# Substitutions in a minibinder against a gammaproteobacterial phosphohydrolase

The target was a phosphohydrolase from Gammaproteobacteria, or possibly one domain of it. Its binding site was largely helical, with contributions from loops and a strand.

Target sequence: MTWILTNRGIRFDLLEPTAEMVHPNDIAFSLARLCRFNGHTSKHYSVAEHSYRVHELVEPEHHLHALLHDATEAYIGDMTRPLKLAMRGYAQDMAVDDVYGQVEQRIWLAICERFDLEPELPDQVKEADMYMLAVERRDLMPAHPDAWDCIQGVELPAWHIKPWSAEEARDSYFQRLMSLLTTTHRARAQA

Starting minibinder, 92 residues: GKIKKKDIKEIKKLAKKLAKDEYDDDDLDSLKPYILDNPDELIENVKNGEATIKKVHIELFYALADFIFDHPSEVDEEVLKLFLLLVSLTSQ

The predicted pose of the binder on its target:
């Protein structure tokens, strides 16, 4: 069986997801309970809080993309970047498709259809995501001499992350998601 | 969802009382049918000061989002007015 039961009671099909299966309450509730870095941070630090902080770093026209950029993880979990790279490498070595990437992409397309988003992430969102990764490593991960190549040269801010509780992250994420639907297209984005 | 289209006018009336800080315990009790998660506990905690009224605002917003996404063909001007009121109430 390849479907999951969501918090709102939706049968979400992982292989054939549709826009009507996507619900903002499920995204906010799930992402707030999912730990970044496979739970190895010093305190609870959620995908919801990460997404909220990324959205704060981009221009308003990109806020919805930024807030939703990791929304697929509400349905398939937060697979760490090293694991994604390893799985892609194995697929290349075996000359087969990156099955995890295909599953994630189908879910992403259903999310984009639900919220009337272009599937291509703006470069500004990708840049903000990498910037937050550098800040998160400094503030939430243990010190280690080996660098992460993907965040080399990032100039870190003077402020530090003080992680939200799961409930705080959920409510803040949800409120911001819904408030971003106040444009002239809000009824269409909900269909 | 717990909200039906016929409930929107009543919920908006109650939400306006919340916005004006003009609600009483009976008003809070009237909101219980619309709250998705642990309505009795939430309302009791608000009455006794263990939770803020803001928790009611966000819970109503969860419930309205549930209605909007389950019933998009029923989203009219009145639903949108309640939606905007809840955006305002939860924005602090």
């Amino acid at each position: 069986m390849t479907w999951i039961l969501t918090n709102r009671g939706i049968r979400f099909d992982l292989l054939e997801p549709t826009a009507e299966m996507v619900h903002p309450n499920d995204i906010a509730f799930s992402l707030a309970r999912l730990c970044r870095f496979n739970g190895h941070t010093s305190k609870h630090y959620s995908v919801a809080e990460h997404s909220y902080r990324v959205h704060e770093l981009v221009e308003p026209e990109h806020h919805l993309h930024a807030l939703l950029h990791d929304a697929t993880e509400a349905y398939i979990g937060d697979m760490t970047r090293p694991l994604k790279l390893a799985m892609r490498g194995y697929a290349q070595d075996m000359a087969v498709d990156d099955v995890y990437g295909q599953v994630e992409q189908r879910i992403w397309l259903a999310i984009c259809e639900r919220f009337d988003l272009e599937p291509e992430l703006p470069d500004q969102v990708k840049e903000a995501d990498m910037y937050m990764l550098a800040v998160e490593r400094r503030d939430l991960m243990p010190a280690h001499p080996d660098a992460w190549d993907c965040i080399q040269g990032v100039e870190l801010p003077a402020w530090h992350i003080k992680p939200w509780s799961a409930e705080e992250a959920r409510d803040s994420y949800f409120q911001r998601l819904m408030s971003l639907l106040t444009t002239t297209h809000r009824a269409r984005a909900q269909a | 969802g717990k909200i039906k289209k016929k409930d929107i006018k009543e919920i908006k009336k109650l939400a306006k009382k919340l916005a004006k800080d003009e609600y009483d315990d009976d008003d809070l009790d009237s909101l219980k049918p619309y709250i998705l998660d642990n309505p009795d506990e939430l309302i009791e905690n608000v009455k006794n000061g263990e939770a803020t009224i803001k928790k009611v605002h966000i819970e109503l917003f969860y419930a309205l989002a549930d209605f909007i996404f389950d019933h998009p063909s029923e989203v009219d001007e009145e639903v949108l007015k309640l939606f905007l009121l809840l955006v305002s109430l939860t924005s602090q």

Binder helix 4 lay against the target's hydrophobic F174 and M178, reaching the charged E167, R170 and D171 at one end and H23 and R114 at the other. Binder helix 5 ran along target Q175, S179 and T182.

All structures and effects on binding were computed rather than measured. Each variant was built on, and compared with, the best design so far, termed the template. Substitutions always refer to the binder.

## 1. F61->L

F61->L was predicted to improve binding, and the variant became the template. Leucine contacted target F174 and M178, as phenylalanine had, while M178 gained contact with binder V87 and lost it with binder A65. The smaller side chain may have let the helices settle more comfortably on this hydrophobic patch.

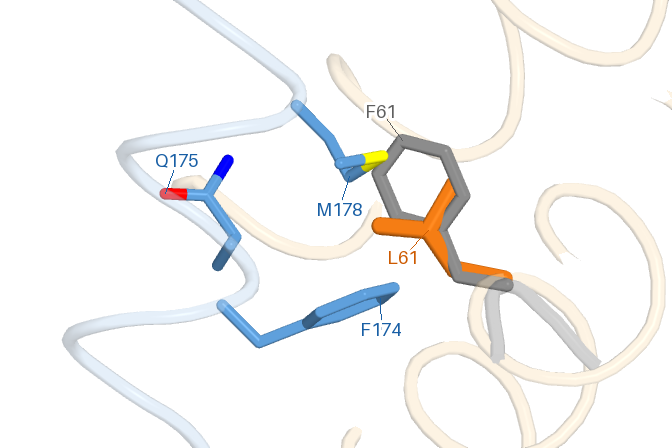
F61->L, with the old side chain in gray, the new one in orange, and target F174, Q175 and M178 in blue. The close-ups each come from a single predicted structure, whose polar contacts are dashed; the discussion ignores those that don't recur across predictions.

## 2. L61->K and L84->K

Combining L61->K with L84->K ranked far lower, and the binder could no longer be placed reliably. The leucines had covered target F174, M178 and T182. Burying charge there was probably costly, although neither substitution was tested alone.

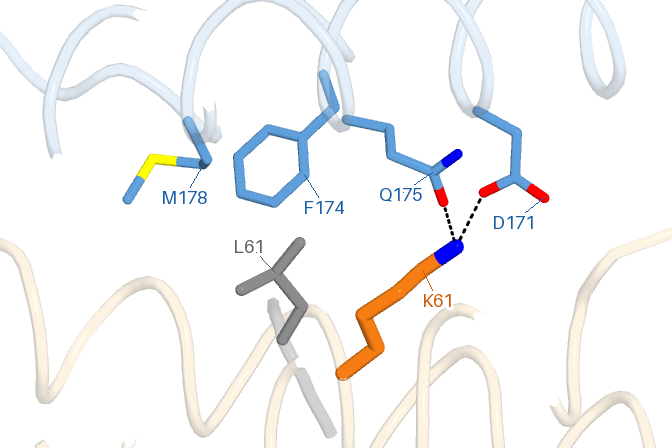
L61->K beside target D171, F174, Q175 and M178.

## 3. Y62->F and V87->M

Y62->F with V87->M was predicted to destabilize the complex greatly. Lacking the hydroxyl, F62 lost tyrosine's hydrogen bonds to target R170 and D171, along with its contact with target F29. M87 gave up valine's backbone hydrogen bond to target Q175 and its contact with target T182. Either set of losses could have contributed.

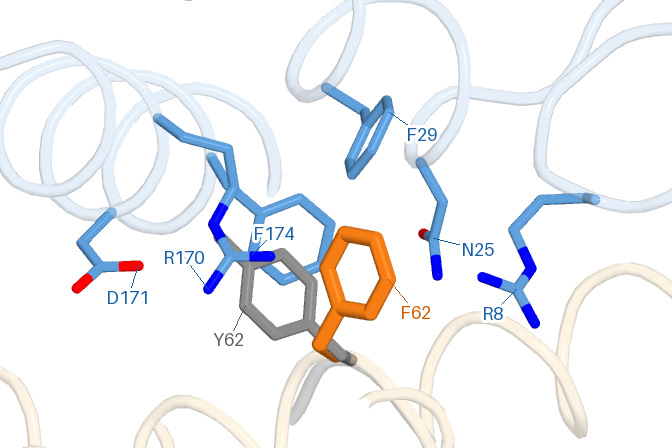
Y62->F among target N25, F29, R170, D171 and F174.

## 4. Y62->D

The Y62->D variant ranked worse. Aspartate formed salt bridges with target R8 and R170, but no longer reached target F29 or hydrogen-bonded to D171. The new charge pairs apparently could not replace a large ring with a polar tip.

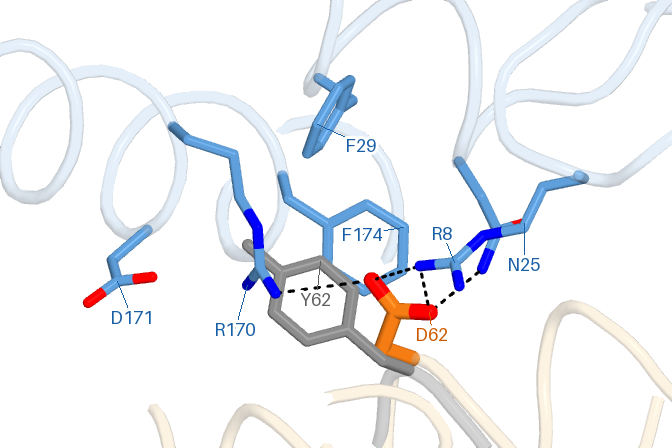
Y62->D with target R8, F29, R170 and D171.

## 5. I58->K and T90->Q

Together, I58->K and T90->Q were predicted to be strongly deleterious. In the template, I58 rested against target D171 and T90 hydrogen-bonded to target Q175. The longer replacements may not have fitted, but the variant yielded no dependable model of the complex in which to check this.

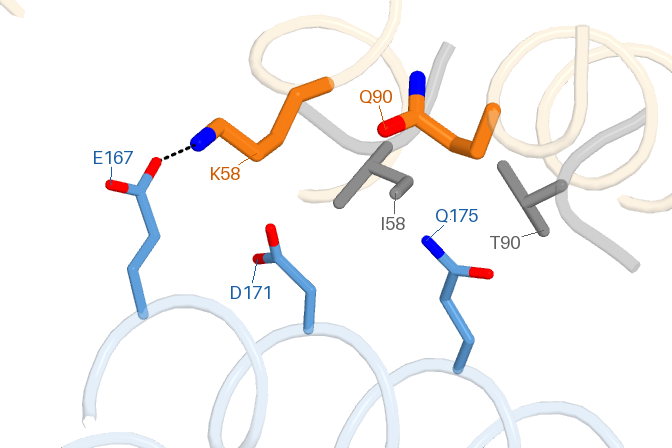
I58->K and T90->Q near target E167, D171 and Q175.

## 6. E78->D

E78->D was predicted to be neutral and was not carried forward. Neither acid made a persistent contact with the target from this position in helix 5, which probably explains why shortening the side chain mattered little.

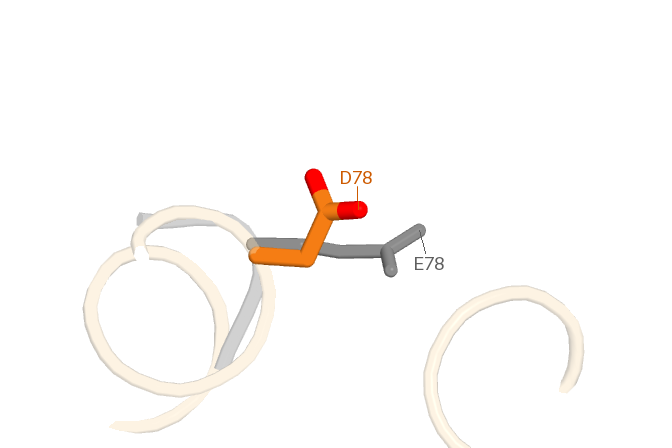
E78->D, with no target residue close enough to be drawn.

## 7. A65->V and L80->Y

The pair A65->V and L80->Y ranked higher, and both entered the template. In helix 4, valine extended alanine's contact with target F174 to P24 and M178. In helix 5, tyrosine reached target R188, whereas leucine had lacked a steady partner. Binder F69 also shifted, gaining target I10 and E20 while losing P24 and a backbone hydrogen bond to R114. Fuller packing plausibly helped, but the gain could not be assigned to either substitution.

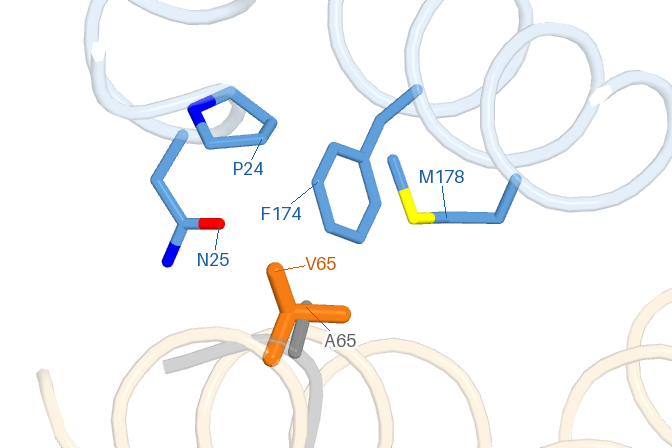
A65->V facing target P24, N25, F174 and M178.

## 8. L84->P

L84->P was predicted to impair binding. Leucine had rested on target T182, which proline only grazed. Proline also lacks the amide hydrogen that a helix uses for bonding, so it may have distorted helix 5.

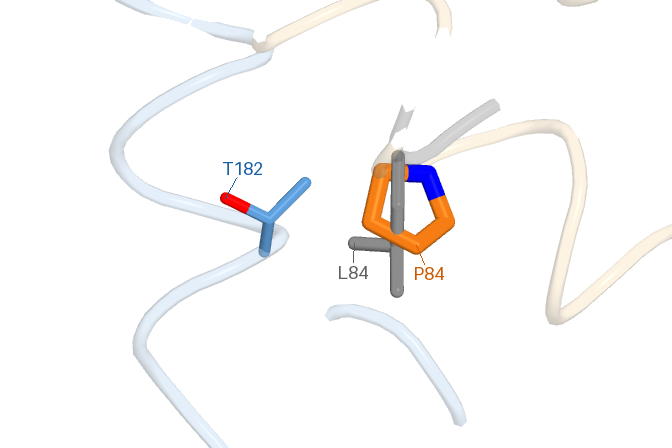
L84->P next to target T182.

## 9. F83->T and V87->T

Introducing F83->T and V87->T gave a variant that ranked far worse. F83 had covered target M178, T182 and A187, whereas T83 scarcely reached T182. T87 kept the backbone hydrogen bond to target Q175 and the contact with S179, but lost M178 and T182. The two small polar residues probably stripped helix 5 of much of its hydrophobic face.

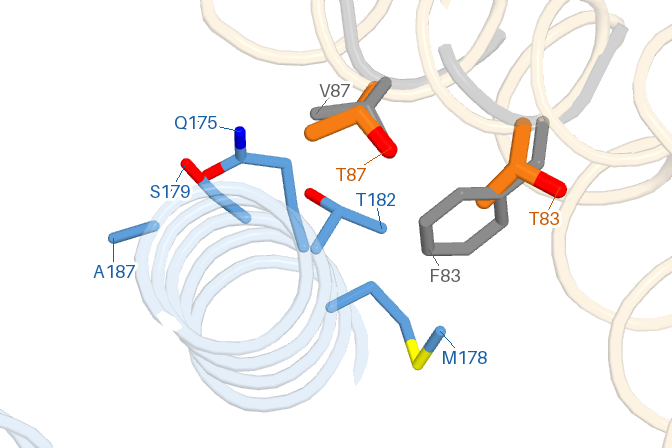
F83->T and V87->T opposite target Q175, M178, S179, T182 and A187.

## 10. L36->E and Y62->H

L36->E with Y62->H ranked lower. In a binder loop, E36 replaced leucine's packing against target R8 with a salt bridge. H62 hydrogen-bonded to target N25 and D171, but lost the hydrogen bond to R170 and the contact with F29. The added polar interactions seemingly did not make up for what was removed.

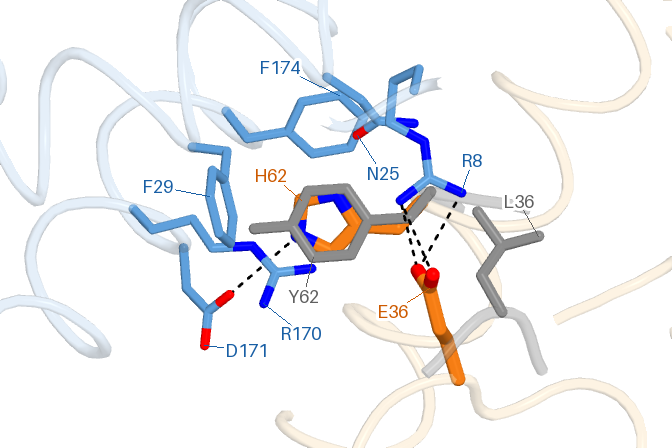
L36->E and Y62->H with target R8, N25, F29, R170 and D171.

## 11. K55->R and Q92->M

K55->R and Q92->M were jointly predicted to be deleterious. Arginine kept lysine's salt bridges to target E167 and D171, and remained near the like-charged R170. The binder's terminal position 92 had no lasting target contact before or after. Losses elsewhere included the hydrogen bond from binder S91 to target Q175, but contacts at the substituted positions did not explain the result.

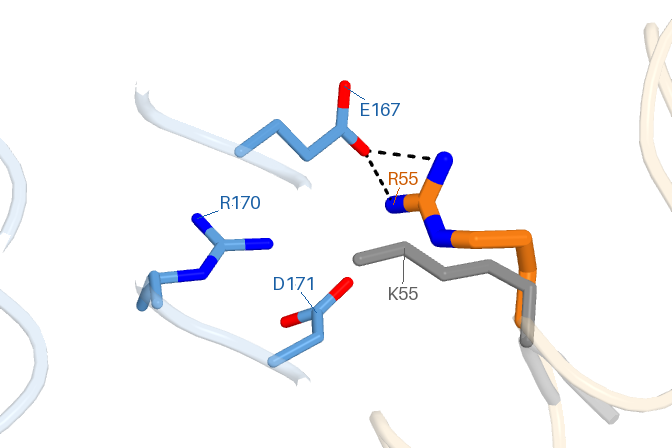
K55->R beside target E167, R170 and D171.

## 12. L36->S

L36->S was predicted to destabilize the complex. Serine lost leucine's contact with target R8, and helix 4 lost some packing against target E20, H23 and P24. A bulky nonpolar residue in this loop may help seat that edge of the interface.

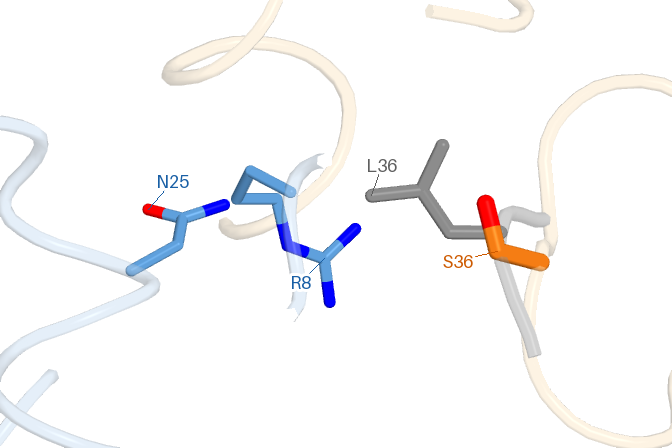
L36->S near target R8 and N25.

## 13. L84->M

The L84->M variant ranked lower. Methionine still contacted target T182, although binder D66 and F69 lost packing against target H23 and E20, respectively. The local contacts offered no clear cause; leucine's branched shape may simply have fitted better.

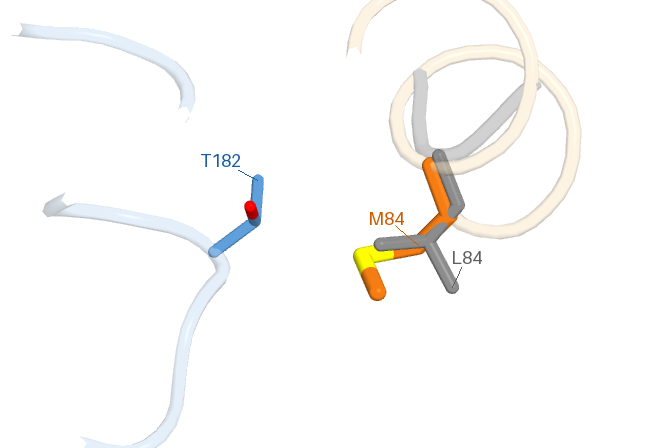
L84->M alongside target T182.

## 14. F69->D

F69->D was predicted to impair binding severely, leaving no credible bound arrangement. From helix 4, the phenyl ring had nestled among target I10, E20, V22, H23 and R114. A short, charged aspartate probably could not fill that space, and may have been repelled by E20.

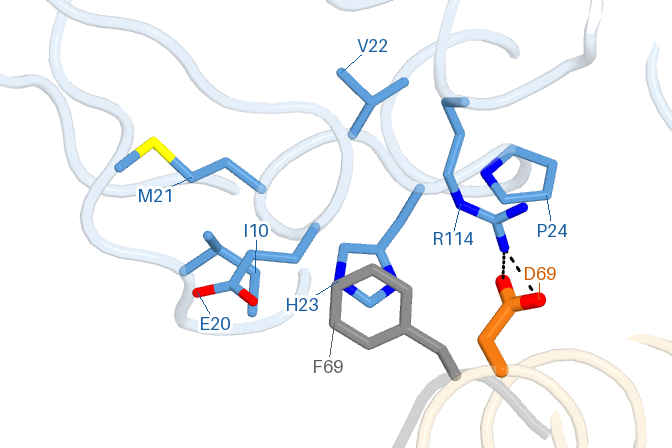
F69->D among target I10, E20, V22, H23 and R114.

## 15. Y80->R

Y80->R ranked about level with the template, which kept its tyrosine. Arginine lost the contact with target R188 and only brushed target A191. The R188 contact thus appeared dispensable, suggesting, without proving, that A65->V had mattered more in variant 7.

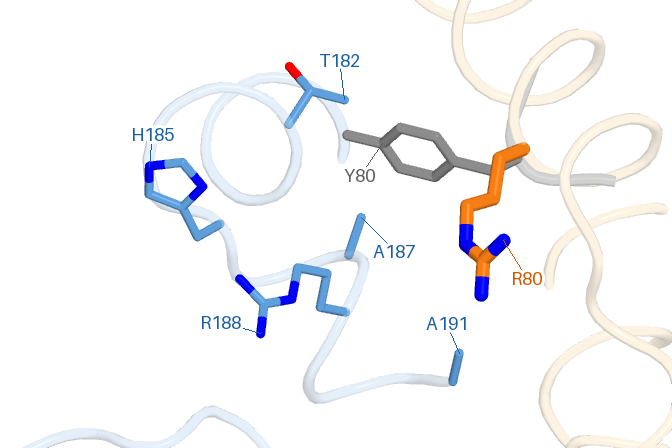
Y80->R near target H185, A187, R188 and A191.

## 16. Y62->T

Y62->T was predicted to be deleterious. Threonine retained a hydrogen bond to target R170 and contact with F174, but lost F29 and the hydrogen bond to D171. As with aspartate, the side chain was probably too short to span all of tyrosine's partners.

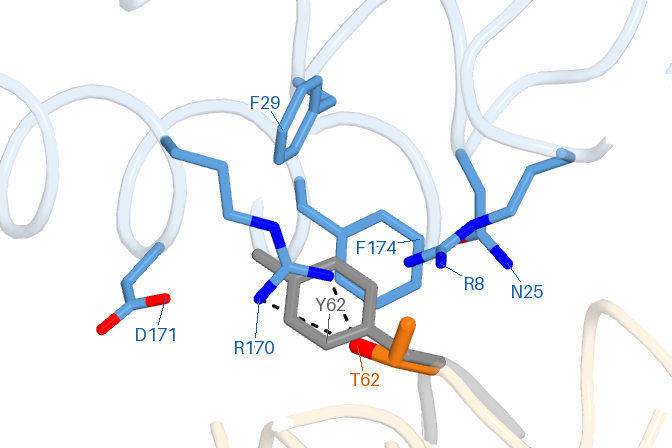
Y62->T with target N25, F29, R170, D171 and F174.

## 17. L61->V and T90->A

With L61->V and T90->A, the design ranked far lower. Valine still touched target F174 and M178, while alanine could not keep threonine's hydrogen bond to target Q175. Binder V87 also lost its backbone hydrogen bond to Q175. Looser anchoring there and less bulk at position 61 could both have contributed.

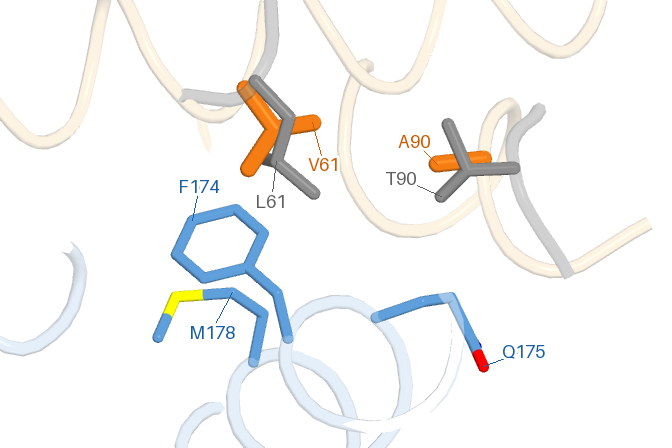
L61->V and T90->A facing target F174, Q175 and M178.

## The final design and the target's preferences

The best design was variant 7, which carried F61->L, A65->V and L80->Y. It ranked far higher than the starting design, and its interface was predicted with confidence.

Final sequence: GKIKKKDIKEIKKLAKKLAKDEYDDDDLDSLKPYILDNPDELIENVKNGEATIKKVHIELLYALVDFIFDHPSEVDEEVYKLFLLLVSLTSQ

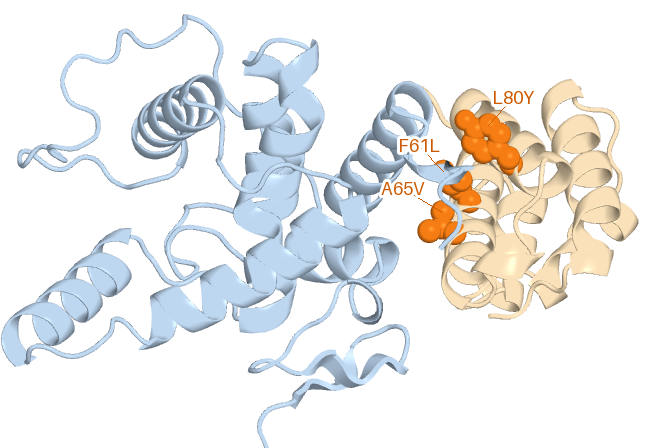
The final complex, with the target in pale blue, the binder in pale orange and the side chains that differ from the start as orange spheres.

The predictions favored a nonpolar binder face over target F174, M178 and T182, formed by L61 and V65 in helix 4 and F83, L84 and V87 in helix 5. Single substitutions supported leucine at 61 and 84, whereas evidence for the others came from pairs. Two binder aromatics were also favored: F69 in the pocket around target I10 and H23, and Y62, which combined ring packing with hydrogen bonds to target R170 and D171.

Around this core, the best-ranked design kept binder L36 against target R8, binder K55 and I58 at the acidic patch, and binder T90 bonded to target Q175, although only L36 was tested alone. Binder positions 78 and 80 tolerated aspartate and arginine, respectively. The predictions disfavored charged or small polar residues on the nonpolar face, proline at 84, and trading a well-fitted aromatic ring for a shorter side chain, even one that gained salt bridges.